The target was rubredoxin from Pseudomonadota.

Target sequence: MGQPRFEGSYLGDRARLPDGARLECKICWWVYDPAEGDPVWQIEPGTPFTALPAHWRCPQCDGAADQFMVLGEDAA

Starting antibody Fv, numbered sequentially along each chain: VH: QVQLVQSGAEVKKPGASVKVSCKASGYTSTIYNIHWVRQAPGQGLEWMGYINLHFGYTKYAQNFQDRVTMTRDTSISTAYMELSRLRSDDTAVYYCARMGGKESPHFPAYWGQGTTVTVSS VL: DIVMSQSPSSLSASVGDRVTITCKSSQSVIDSDLDKNFFAWYQQKPGKSPKLLIYWASTRESGVPDRFSGSGSGTDFTLTISSLQPEDFATYYCQQTSYGMTFGQGTKLEIK

All structures and effects on binding described here were computational predictions, not measurements.

## Round 1: heavy-chain Y57S

Heavy-chain Tyr57, in CDR-H2, lay against the target's Val31 and Leu71. Replacing it with serine was predicted to diminish binding, so the starting antibody remained the working design. The variant could not be placed reliably on the target. Serine was probably too small and polar to cover these aliphatic side chains as the ring had.

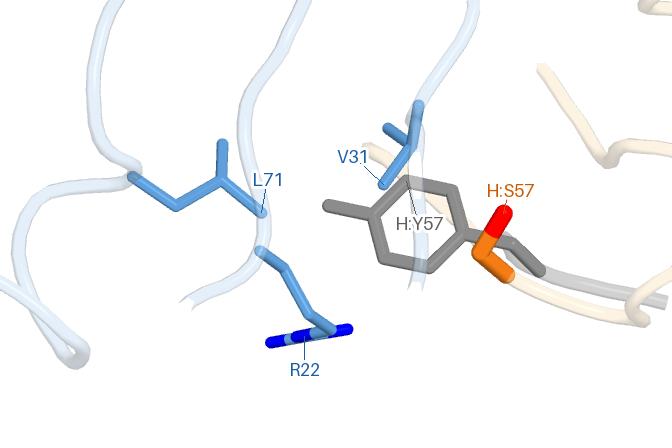
Heavy-chain Y57S, with the old side chain in gray, the new one in orange, and target Arg22, Val31 and Leu71 in blue. Dashes in these pictures mark polar contacts in a single prediction; the text follows the consensus of the predictions, so the two can differ.

## Round 2: light-chain G100A

Light-chain Gly100, in CDR-L3, only grazed target Trp29. Mutation to alanine left predicted binding about the same and was not kept. Alanine made similarly marginal contact, while heavy-chain Met99 came against target Cys28. There seemed to be room for a methyl group, but little for it to do.

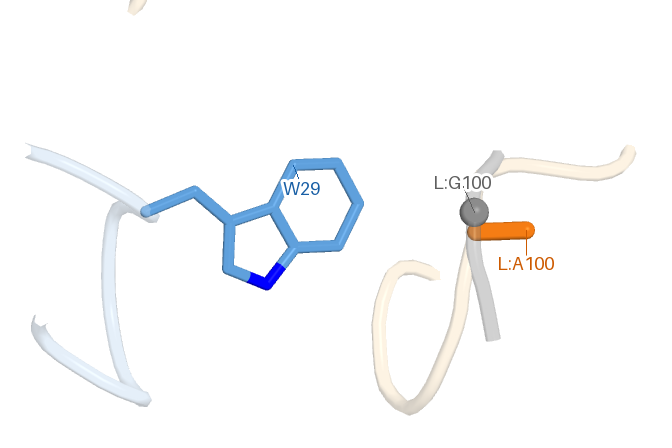
Light-chain G100A beside target Trp29.

## Round 3: heavy-chain I31V

In CDR-H1, heavy-chain Ile31 made a backbone hydrogen bond to target Trp30 and rested on target Val40 and Pro59. Shortening it to valine had no clear effect on predicted binding, and isoleucine stayed.

Valine kept the hydrogen bond and the Pro59 contact but exchanged target Val40 for Gln60. Elsewhere, light-chain Asp33 lost its hydrogen bond to target Gln67, and light-chain Leu34 parted from target Lys26. A smaller branched side chain apparently still covered enough surface.

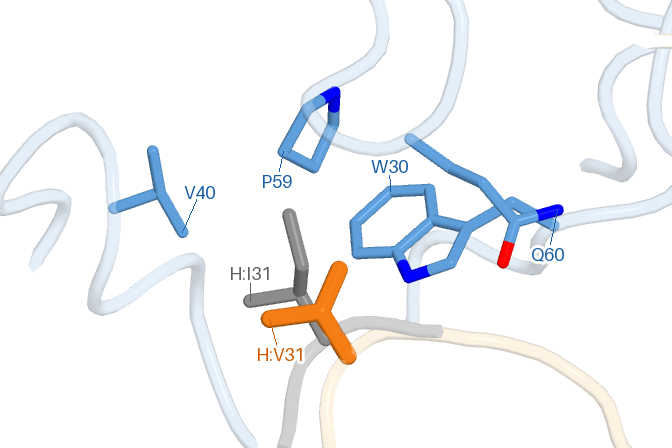
Heavy-chain I31V with target Trp30, Val40, Pro59 and Gln60.

## Round 4: light-chain D31R

Light-chain Asp31, in CDR-L1, formed a salt bridge with target Lys26. Reversing its charge with arginine was predicted to diminish binding, and the mutation was dropped. No dependable model of the complex emerged, but the likely cost was the exchange of an attractive ion pair for neighbouring positive charges.

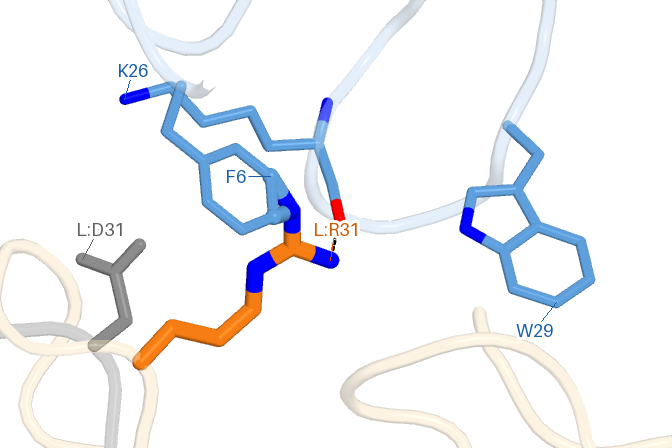
Light-chain D31R with target Phe6, Lys26 and Trp29.

## Round 5: heavy-chain N33D and Y50N

This round combined heavy-chain N33D in CDR-H1 with Y50N in CDR-H2. Asn33 had hydrogen-bonded to the main chain of target Cys28 and Trp29 and made a backbone hydrogen bond to target Gln60. Tyr50 had leaned on target Trp29 and bonded to its main chain. Predicted binding was essentially unchanged, and neither mutation was carried forward.

Asp33 retained only the bond to Gln60 and also lay against that residue, while Asn50 scarcely reached Trp29. The lost interactions may have been worth less than they looked, since polar groups give up water to form hydrogen bonds, but the mutations' separate effects were unknown.

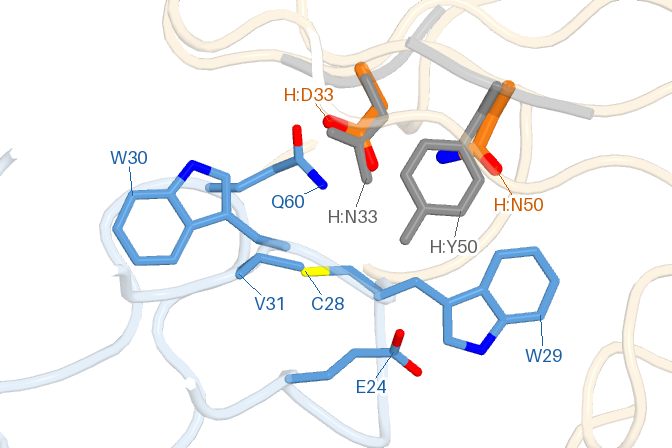
Heavy-chain N33D and Y50N with target residues including Cys28, Trp29 and Gln60.

## Round 6: light-chain F38G

The ring of light-chain Phe38, in CDR-L1, sat against target Ile27. Mutation to glycine was predicted to diminish binding, so phenylalanine was retained. The variant's position on the target was uncertain. Removing the ring presumably left Ile27 less well covered, and glycine may also have loosened the binder's loop.

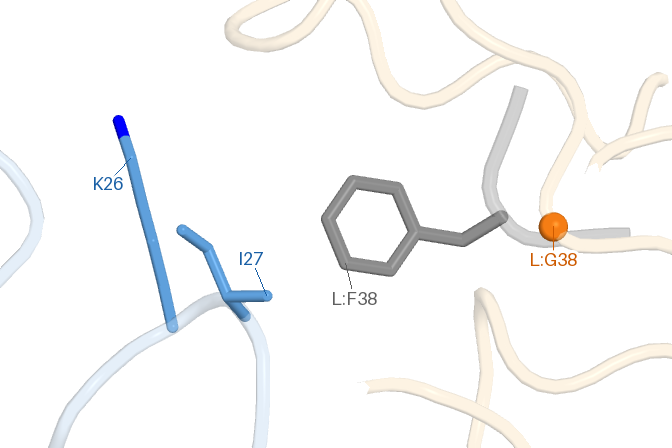
Light-chain F38G with target Lys26 and Ile27.

## Round 7: heavy-chain N52F and Y57E

Two CDR-H2 residues changed together. Heavy-chain Asn52, which just brushed target Trp30, became phenylalanine, and heavy-chain Tyr57, which covered target Val31 and Leu71, became glutamate. The pair was predicted to diminish binding and was set aside.

There was no trustworthy pose from which to read new contacts. Losing the tyrosine ring would fit the result of Y57S, but the bulky Phe52 could also have crowded the interface, so neither mutation could be blamed alone.

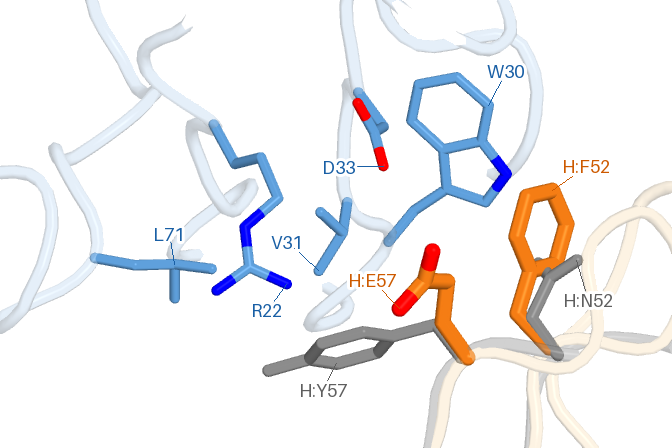
Heavy-chain N52F and Y57E laid onto the earlier design's pose, with target residues including Trp30, Val31 and Leu71.

## Round 8: heavy-chain I31A

Heavy-chain Ile31, whose side chain met target Val40 and Pro59, was this time cut back to alanine. The prediction was diminished binding, and the working design stood. The complex could not be modelled with confidence. Taken with the tolerated valine, this suggested that the position needed more nonpolar bulk than a lone methyl group.

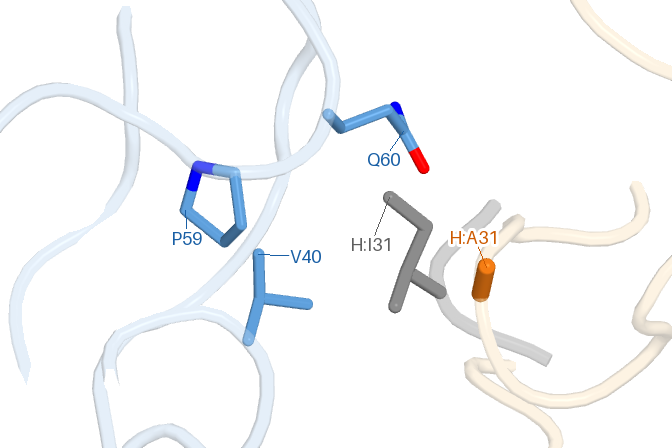
Heavy-chain I31A with target Val40, Pro59 and Gln60.

## Round 9: light-chain S28E

Light-chain Ser28, in CDR-L1, had no consistent contact with the target. Glutamate here was predicted neither to boost nor to diminish binding appreciably, and it was not adopted. It found no lasting partner either, so the added charge probably stayed in solvent.

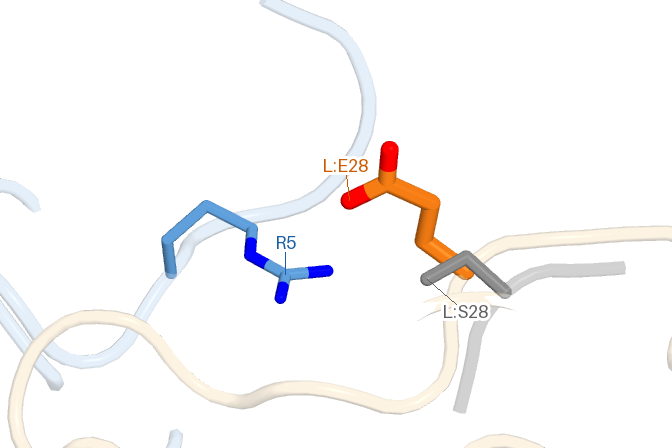
Light-chain S28E with target Arg5.

## Round 10: light-chain S28W

The same unengaged light-chain Ser28 was next changed to tryptophan. Predicted binding again held about level, and serine stayed. The indole reached target Gln3, lying against it and forming a hydrogen bond. Meanwhile, light-chain Asp33 lost its bond to target Gln67, and light-chain Leu34 lost touch with target Lys26. The gains and losses may have cancelled, or a contact so near the target's N-terminus may have been worth little.

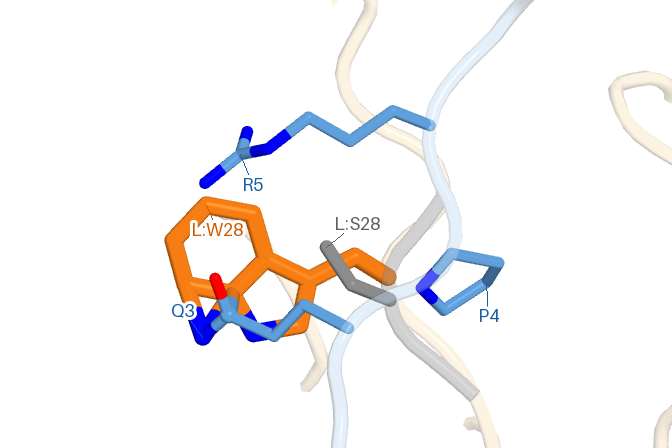
Light-chain S28W with target Gln3, Pro4 and Arg5.

## Round 11: light-chain G100N

Light-chain Gly100, at the fringe of target Trp29, became asparagine. This mutation was predicted to diminish binding and was discarded. It gave no reliable bound arrangement. Since alanine had been tolerated, the space beside Trp29 perhaps admitted a methyl group but not a larger, polar amide.

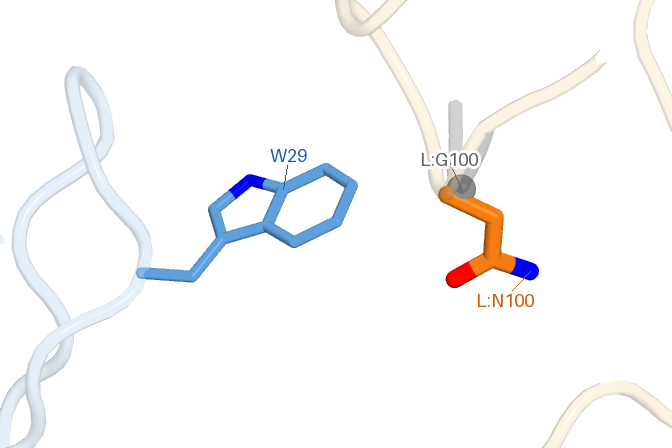
Light-chain G100N laid onto the earlier design's pose, beside target Trp29.

## Round 12: heavy-chain F55S

Heavy-chain Phe55, in CDR-H2, lay across target Trp30, Glu36 and Pro39. Replacing it with serine was predicted to boost binding, and this variant became the working design.

Ser55 only skimmed Glu36, but heavy-chain Ile31 now reached target Pro39, and heavy-chain Asn33 settled against target Gln60. Removing the ring may have let CDR-H1 sit closer, and a small hydroxyl side chain was plausibly a better neighbour for the acidic Glu36.

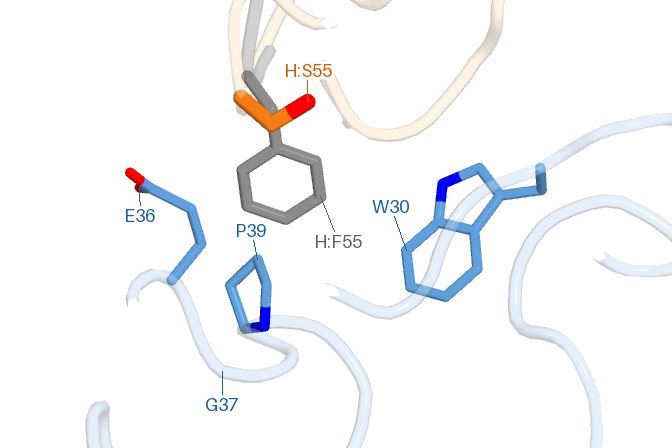
Heavy-chain F55S with target Trp30, Glu36, Gly37 and Pro39.

## Round 13: light-chain D31T

With heavy-chain F55S in place, threonine replaced light-chain Asp31, a salt-bridge partner of target Lys26. Binding was predicted to diminish, so aspartate remained. The binding geometry was left uncertain. Because neutral threonine had now fared poorly along with arginine, loss of the negative charge looked like the common cause.

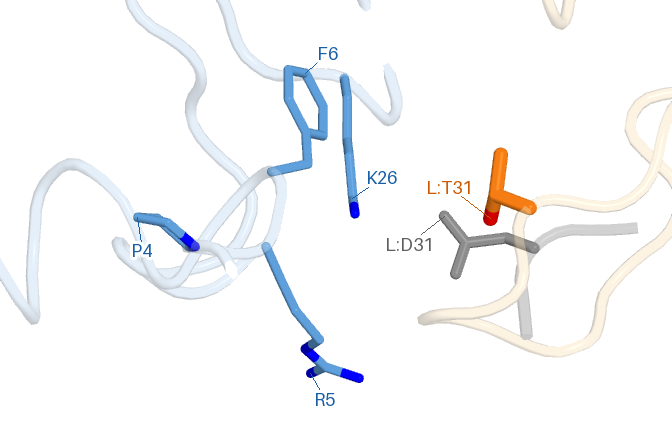
Light-chain D31T with target Pro4, Arg5, Phe6 and Lys26.

## Round 14: heavy-chain P108F

Heavy-chain Pro108, in CDR-H3, made no persistent contact with the target. Its mutation to phenylalanine was predicted to boost binding, and P108F joined F55S in the working design.

Phe108 did not engage the target either. Heavy-chain Asn33 lost its hydrogen bond to the backbone of target Cys28, and light-chain Leu34 came away from target Lys26. The contacts did not explain the gain, though an indirect effect on the shape of CDR-H3 was possible.

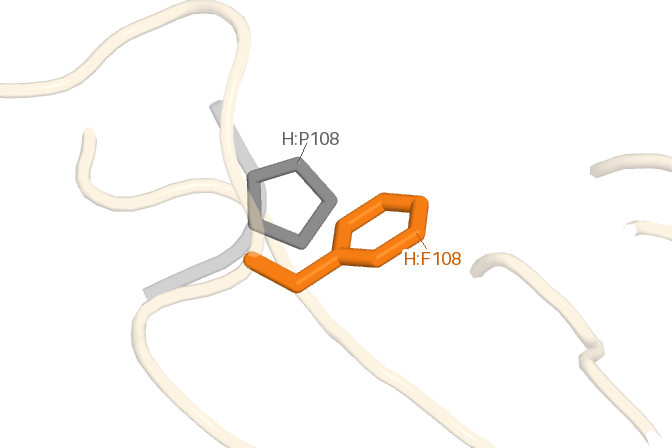
Heavy-chain P108F, with no target residue close enough to be drawn.

## Round 15: heavy-chain Y32E

Heavy-chain Tyr32, in CDR-H1, rested against target Gln60. Glutamate in its place was predicted to diminish binding sharply and was rejected.

Glu32 still touched Gln60, heavy-chain Asn33 gained a hydrogen bond to the backbone of target Trp29, and light-chain Leu34 returned to target Lys26. None of this accounted for so large a loss. Partly burying a carboxylate may have been costly, or the ring may have supported the surrounding loops.

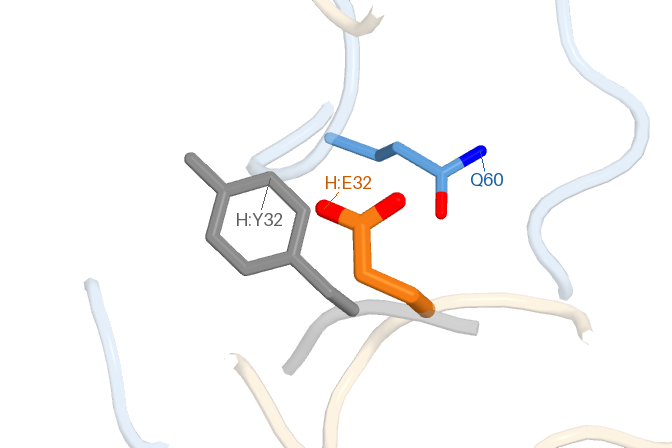
Heavy-chain Y32E beside target Gln60.

## Round 16: heavy-chain H106G and light-chain D31E

Heavy-chain His106 in CDR-H3 became glycine, and light-chain Asp31 became glutamate. The histidine had contacted target Ile27, Cys28 and Trp29 and hydrogen-bonded to the Ile27 backbone, while the aspartate had paired with target Lys26. Together the mutations were predicted to boost binding, and both entered the working design.

Gly106 made only glancing contact with Ile27 and Cys28. Glu31 kept the salt bridge and also lay along Lys26. Elsewhere, heavy-chain Lys102 formed a salt bridge with target Asp62, heavy-chain Lys59 met target Trp29, and light-chain Leu34 touched target Gln67. Glycine may have let CDR-H3 resettle, and the longer acid may have fitted Lys26 better, but neither mutation was tested alone.

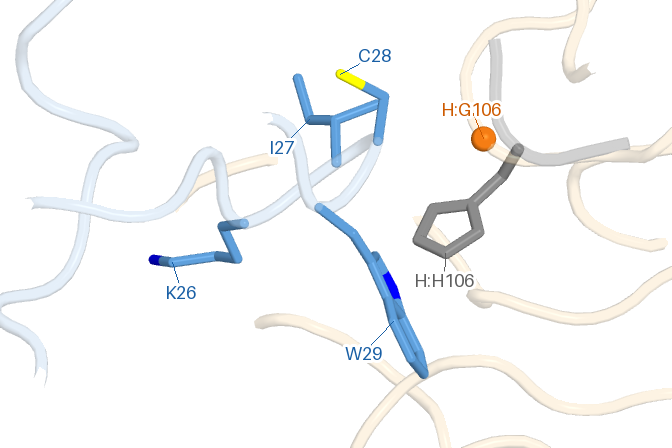
Heavy-chain H106G with target Lys26, Ile27, Cys28 and Trp29.

## The final design

The best design overall carried heavy-chain F55S, H106G and P108F with light-chain D31E. It was predicted to bind far better than the starting antibody, and its interface was modelled with confidence.

Final sequence: VH: QVQLVQSGAEVKKPGASVKVSCKASGYTSTIYNIHWVRQAPGQGLEWMGYINLHSGYTKYAQNFQDRVTMTRDTSISTAYMELSRLRSDDTAVYYCARMGGKESPGFFAYWGQGTTVTVSS VL: DIVMSQSPSSLSASVGDRVTITCKSSQSVIESDLDKNFFAWYQQKPGKSPKLLIYWASTRESGVPDRFSGSGSGTDFTLTISSLQPEDFATYYCQQTSYGMTFGQGTKLEIK

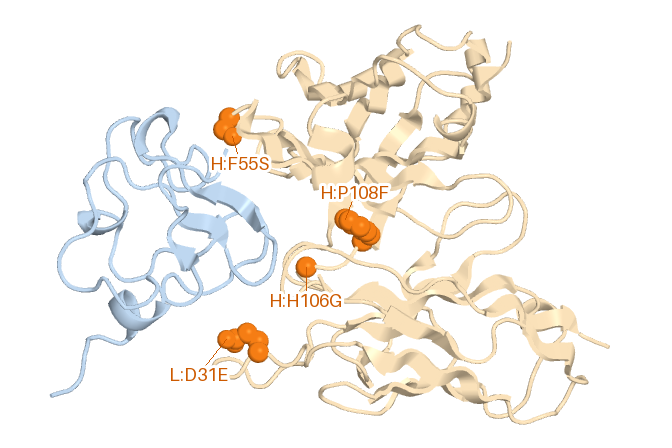
The whole final complex, with the target in pale blue, the binder in pale orange, and side chains that differ from the start as orange spheres.

## What this target wanted from a binder

The predictions favored nonpolar cover for the target's exposed hydrophobic residues. That meant aromatic rings at light-chain 38 against target Ile27 and at heavy-chain 57 against target Val31 and Leu71, plus isoleucine or valine at heavy-chain 31 near target Pro59. Small replacements at these positions diminished predicted binding. At heavy-chain 32, beside target Gln60, tyrosine was strongly preferred to glutamate.

They also favored an acid at light-chain 31 facing target Lys26, rather than threonine or arginine. In the final model, light-chain Asp33 shared that lysine, and heavy-chain Lys59 and Lys102 paired with target Glu24 and Asp62, although those binder positions were never varied. Target Trp29 was surrounded by heavy-chain Trp47, Tyr50 and Lys59 and light-chain Met101, with Tyr50 proving replaceable alongside N33D. Nearby, light-chain 100 accepted glycine or alanine, while asparagine was one to avoid.

Beyond those positions, the predictions did not simply reward more contact. They favored serine over phenylalanine at heavy-chain 55 beside target Glu36, phenylalanine over proline at heavy-chain 108 away from the target, and glycine at heavy-chain 106 when accompanied by light-chain Glu31. Adding charge or bulk at the peripheral light-chain 28 brought no predicted benefit.